Side-chain substitutions in a minibinder against a Bacillales cytoplasmic protein

The target is a cytoplasmic protein from Bacillales: MGKYIALIRGINVGGNKIVKMQDLKTMLQSLGFQNVKTYIQSGNIVLDGGDADAEAIRGSIEKGISDTFGFDASVIIRTEEEVKSVIANNPFELTEPEEFKRLYVLFLAGELTEEALARLGPYEDGEDKLRVIGKEMYILYSTKVSDSPLFKVPLEKIMGVSATSRNWNTVSKLAVMAAEG

The starting minibinder: SNDTEEEIAAFLTMISLMSNPNIILALFRRLKKKLADDPAMQVRLNKMEASTKKEIKILKAAGGGDDDQ

Co-folded model of the target and the binder:
Amino acid sequence: MGKYIALIRGINVGGNKIVKMQDLKTMLQSLGFQNVKTYIQSGNIVLDGGDADAEAIRGSIEKGISDTFGFDASVIIRTEEEVKSVIANNPFELTEPEEFKRLYVLFLAGELTEEALARLGPYEDGEDKLRVIGKEMYILYSTKVSDSPLFKVPLEKIMGVSATSRNWNTVSKLAVMAAEG
Amino acid sequence: SNDTEEEIAAFLTMISLMSNPNIILALFRRLKKKLADDPAMQVRLNKMEASTKKEIKILKAAGGGDDDQ
């Protein structure tokens, strides 16, 4: 019986795809998921997957969102072990709390091809730093995140996979929540 | 300025990947400045900004953190 983290892409953004976290939790429980926890409005879920595999869990949640809330939203799924690896694989040597506020993880729907990795090369060592490890891209913003020039870069198009971003505090909290079960 | 159609689409896509309403609010404001000469887009972005401000107020009232900041 494995713990999973599910990350919903693009809900509660700018008045679009509005979902109350209590309604999300209720929907997940109605699908039969156990020990469901949600964290903040961005759609971070920790749950017991039972005997289902990650792809089955992702598909069930996506269908549940469509059936219950009337819109489509992609879901990225990770095991507890994979989120622990995200923490352990942090490629940046950071010590100050303020630095961690500028550290983000872009969770990828799949691994990048060698060609996609090559296309990212020019962006890896700008003012903002990018590092791809497995199915995650770590972004260390050099200054205020909202000022980043990366928002003009078509990263999903360059990567060829969909993604969703979370800051380090959220990633860390989700890892703790998954371990507590 | 690089106000190509592709750059605007990339900007909106990157906003949709974010999850922190304070950052999202700042990005909508940045995009409003960039598109100052597009009245239809100003109307749409003003609506998105207002909805994001409402979300921030709800999070503060519930004691929710700004963990995505």

All structures and binding outcomes here are computed predictions, and none comes from an experiment.

1. The starting design is the template for I23→K/E55→D/D67→N. Binder I23 rests against target Y104 and V145, E55 touches target Q41, and the D67 backbone hydrogen-bonds to target N167. The candidate is predicted to bind more weakly. It has no reliable bound structure, so its contacts cannot show which substitution is responsible.

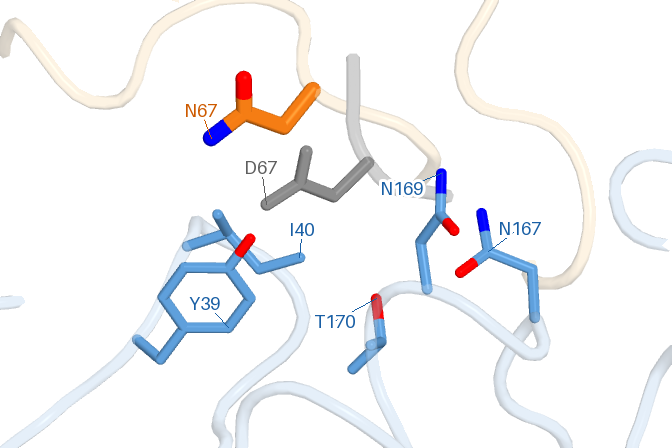
Binder D67→N near target N167 and T170, with the old side chain gray, the new one orange and target residues blue. In every panel, a dashed line is a polar contact in that particular model; the discussion ignores those that don't recur across predictions.

2. In R30→L/S51→H, the original arginine hydrogen-bonds to the backbone of target S146, D147 and S148, while the serine lies against target G14. The calculation disfavors the pair and leaves its placement uncertain. Leucine cannot supply arginine's hydrogen bonds, and histidine may crowd the glycine; either could contribute.

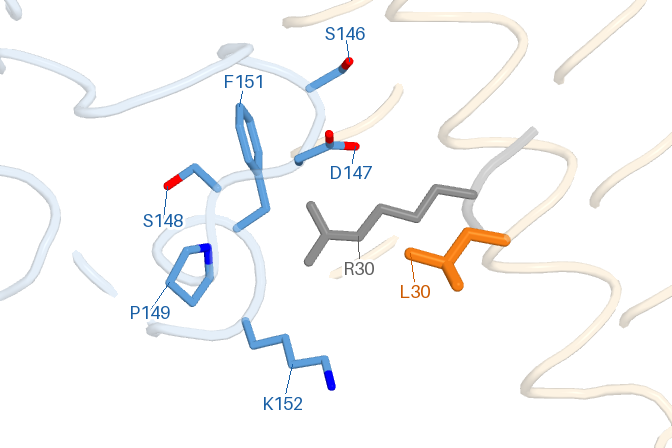
Binder R30→L, overlaid on the template's pose, beside target S146, D147 and S148.

3. Next comes L17→F/Q69→H. Binder L17, in helix 1, touches target R9 and E156 and forms a backbone hydrogen bond with target S165; binder Q69 has no steady partner. Predicted binding is weaker, with no dependable pose. A rigid ring may fit poorly where the backbones meet, though its effect is not isolated.

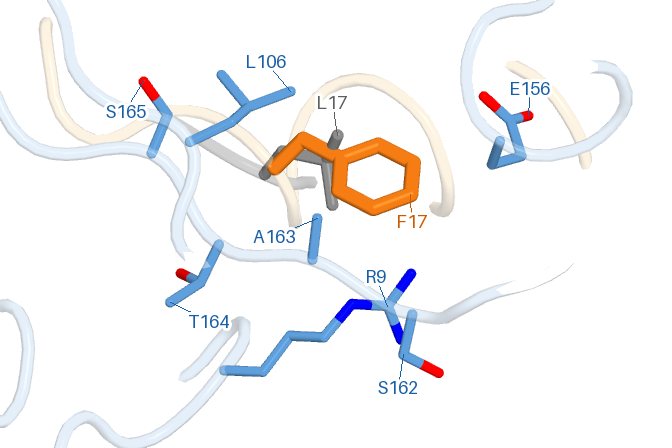
Binder L17→F among target R9, E156 and S165.

4. L27→A/L59→Q replaces a helix 2 leucine lying against target S146 and F151 and a helix 3 leucine touching target Q41. This candidate is disfavored by the calculation and cannot be placed with confidence. Alanine may cover too little of the phenylalanine ring.

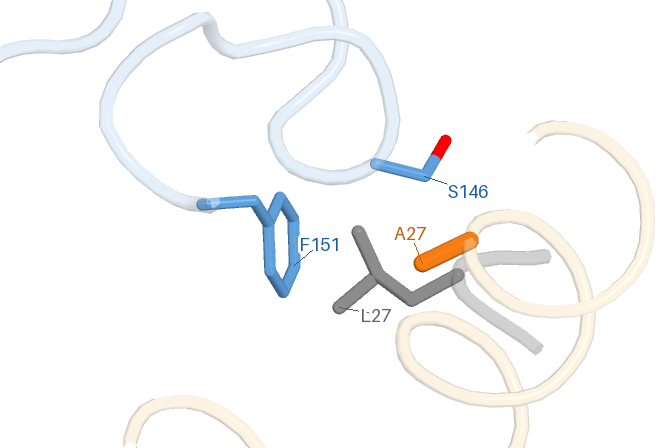
Binder L27→A beside target S146 and F151.

5. L27→V/K34→I/D68→P alters the same helix 2 leucine, a lysine close to the like charge of target K152, and a tail aspartate contacting target Y104, N167 and T170. The candidate is predicted to bind more weakly. Its bound geometry is unresolved, but shortening binder L27 is a suspect shared with candidate 4.

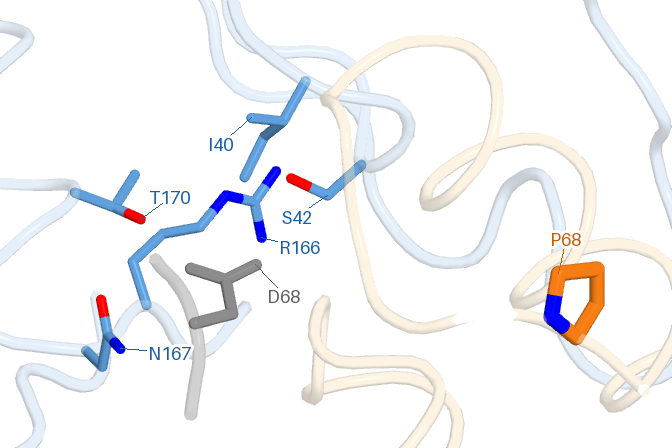
Binder D68→P, overlaid on the template's pose, near target N167 and T170.

6. E55→Q/D67→L/D68→L removes the glutamate touching target Q41 and the tail aspartates around target N167. Predicted binding is about the same, and the template stays. Binder Q55 hydrogen-bonds to the backbone of target N12 and G15, while the leucines find no steady partners. Either the tail contacts matter little, or gains offset losses.

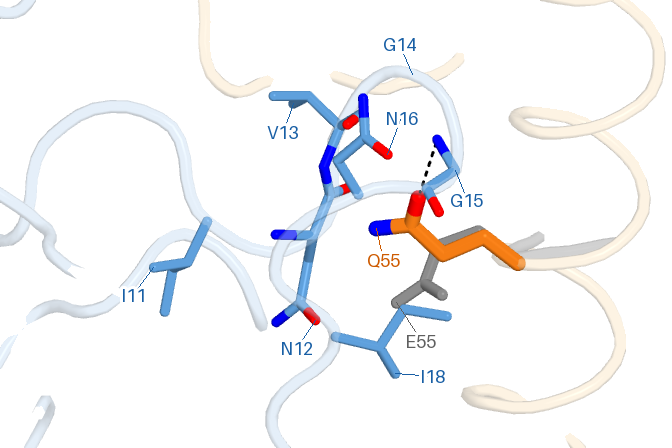
Binder E55→Q near target N12, G15 and I18, with the template overlaid on the new pose.

7. L17→M/I24→V changes the leucine beside target R9 and E156 and a helix 2 isoleucine on target V13. The candidate is predicted to bind far more tightly and becomes the template. Binder M17 keeps the backbone bond to target S165 and reaches target L106 and A163, while V24 still touches target V13. Binder S16 gains a hydrogen bond to target R9. Flexible methionine plausibly fits this surface better than leucine or phenylalanine, although the credit belongs to the pair.

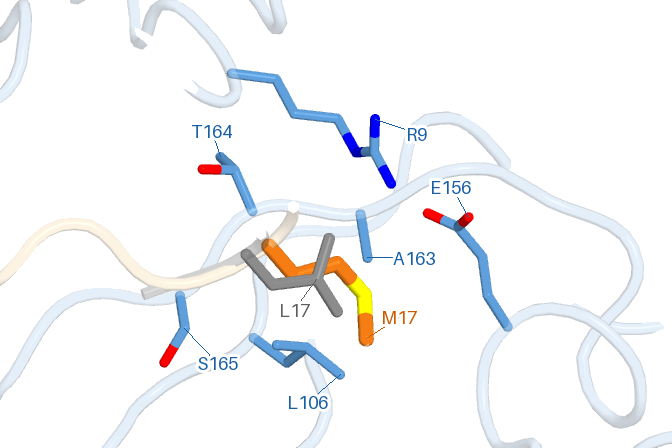
Binder L17→M among target L106, E156, A163 and S165.

8. E55→M replaces a glutamate that now touches target N12 and hydrogen-bonds to the backbone of target V13. The calculation strongly disfavors it and yields no trustworthy pose. This target loop probably needs a hydrogen-bonding partner, a role that glutamine can fill in candidate 6 but methionine fills poorly.

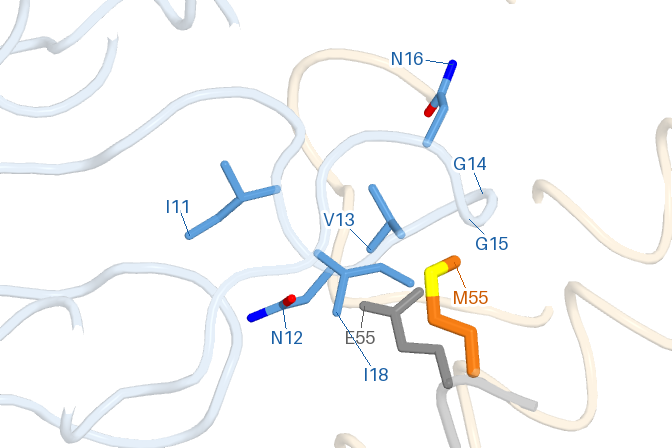
Binder E55→M, overlaid on the template's pose, beside target N12 and V13.

9. M48→Q changes a helix 3 residue that only grazes target G14. Predicted binding is much weaker, and the placement is uncertain. So slight a contact does not explain the result; methionine may instead help hold the binder's helices together.

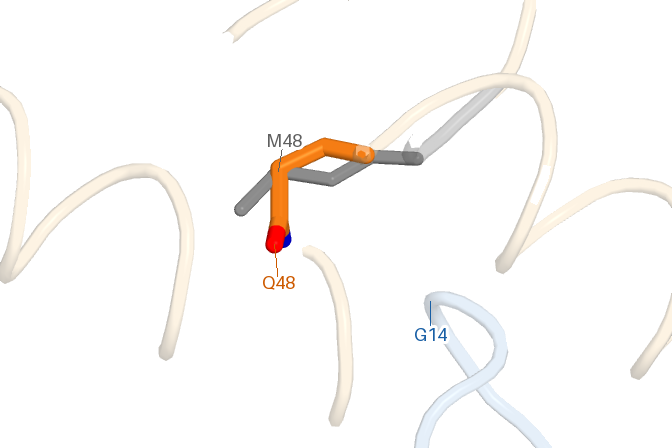
Binder M48→Q, overlaid on the template's pose, near target G14.

10. In D3→M/L59→Q, the aspartate sits in the opening loop without a steady partner, and the leucine meets target Q41. The calculation favors this candidate, making it the template. Binder M3 lies against target K152, Q59 stays on target Q41, and E55 gains a hydrogen bond to that same glutamine. Both added packing and a more polar neighbor for target Q41 could help. The success of a pair containing L59→Q also points toward L27→A as the problem in candidate 4.

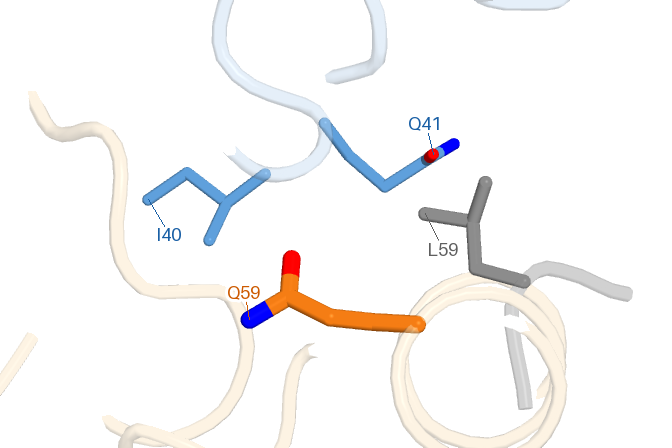
Binder L59→Q beside target I40 and Q41.

11. F11→I/I58→L changes a helix 1 phenylalanine that meets target F151 through packing and a backbone hydrogen bond, and an isoleucine that brushes target Q41. The candidate is predicted to bind far more weakly, with no reliable pose. Losing aromatic packing is a plausible cause, though the substitutions are not tested separately.

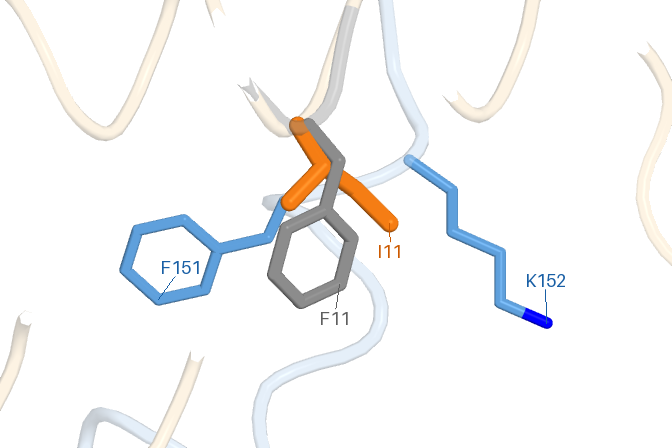
Binder F11→I beside target F151 and K152.

12. T52→M lengthens a helix 3 residue in marginal contact with target G14. It is disfavored by the calculation. Binder M52 reaches target V13 and G14, but binder V24 and F28 lose their contacts with those residues. The larger side chain appears to displace existing packing.

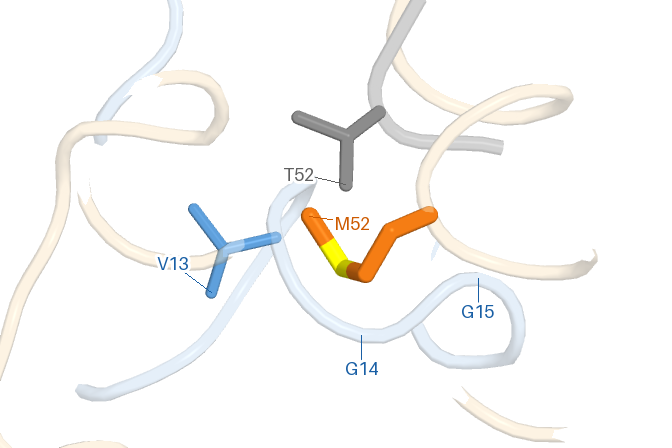
Binder T52→M against target V13, G14 and G15.

13. M3→W/I23→K replaces the methionine on target K152 and the isoleucine on target V145. Much weaker binding is predicted, without a settled pose. Lysine at binder position 23 also appears in candidate 1, which casts suspicion on it, but tryptophan's bulk may contribute.

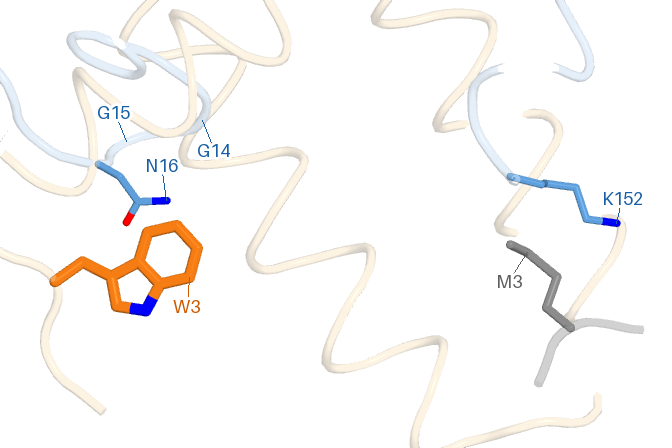
Binder M3→W, overlaid on the template's pose, with target N16 and K152.

14. K34→E reverses the charge of the helix 2 lysine near target K152. The candidate is predicted to bind more tightly and takes over as template. Binder E34 forms a salt bridge with that target lysine, so the likely gain is repulsion turned into attraction. The isoleucine of candidate 5 could only remove the repulsion.

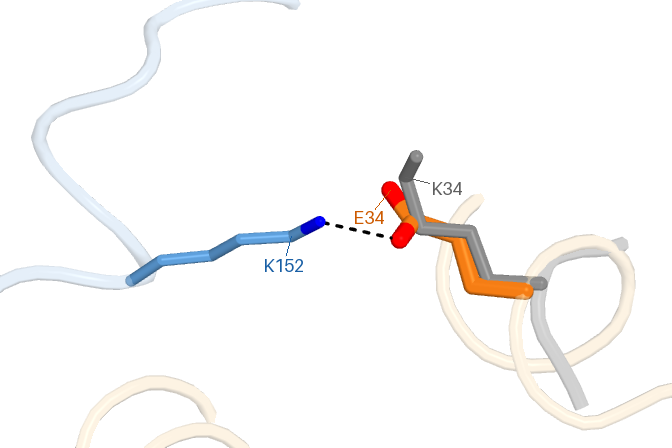
Binder K34→E facing target K152.

15. I23→D puts an acid in place of the isoleucine touching target V145. The prediction is essentially unchanged, so the template is kept. Binder D23 retains that contact and hydrogen-bonds to target Y104. The new bond may just repay the cost of drawing a charged group away from water.

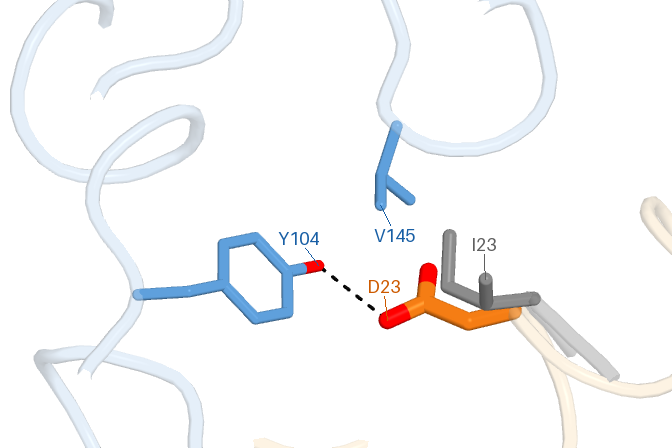
Binder I23→D beside target Y104 and V145.

16. E7→Y replaces a helix 1 glutamate resting against target K152. The calculation disfavors it by a wide margin. Tyrosine scarcely reaches the lysine, binder M3 loses its contact there, and helix 3 gives up contacts with target Q41. An acidic side chain probably holds this lysine in place better than a bulky, neutral ring.

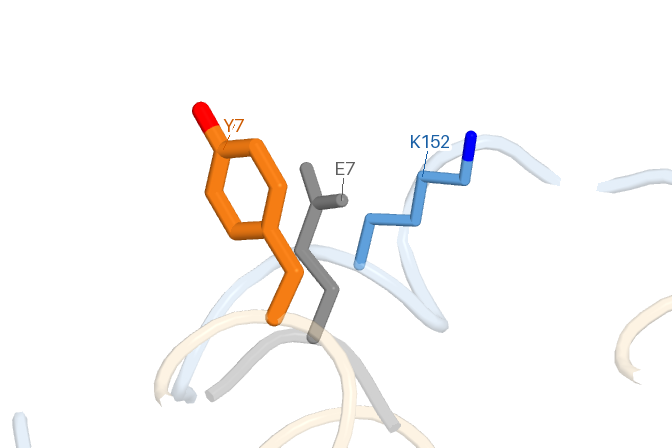
Binder E7→Y near target K152.

17. P21→L/I23→D/F28→I alters helix 2, where the proline has no steady partner, the isoleucine touches target V145 and the phenylalanine covers target G14. Tighter binding is predicted, and the substitutions are kept. Binder L21 packs against target V13 and Q41, D23 again bonds to target Y104, and I28 only skims target G14. Since I23→D alone makes little difference, the leucine's added nonpolar contact is a plausible source of the gain, but no candidate isolates it.

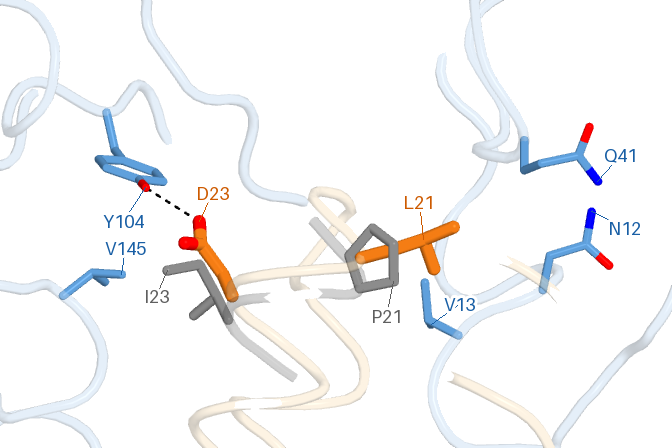
Binder P21→L and I23→D with target V13, Q41, Y104 and V145.

Candidate 17 is the best design overall and is predicted to bind far more tightly than the start. It carries D3→M/L17→M/P21→L/I23→D/I24→V/F28→I/K34→E/L59→Q.

Its sequence: SNMTEEEIAAFLTMISMMSNLNDVLALIRRLKKELADDPAMQVRLNKMEASTKKEIKIQKAAGGGDDDQ

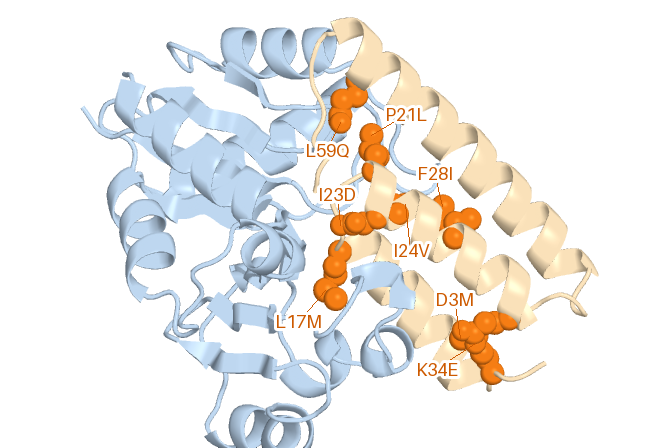
The final complex, with the target pale blue, the binder pale orange and side chains that differ from the start as orange spheres.

Against this target, the predictions favor nonpolar cover for target F151, supplied by binder F11, M14, M18 and L27. Next to it, target K152 is best served by acidic residues at binder positions 7 and 34, with M3 alongside. At binder position 17, the favored designs carry a flexible methionine, whose backbone pairs with target S165.

The target loop around V13 and G14 suits nonpolar side chains at binder positions 21, 24 and 48. Binder position 55 appears to need a hydrogen-bonding group such as glutamate or glutamine, and Q59 offers a polar partner to target Q41. Binder position 23 accepts isoleucine or aspartate.

Single substitutions in the binder argue against tyrosine at 7, glutamine at 48 and methionine at 52 or 55. Less certainly, because they occur only in combinations, the predictions also disfavor lysine at 23, phenylalanine at 17, a shorter side chain at 27, and the loss of binder F11 or R30.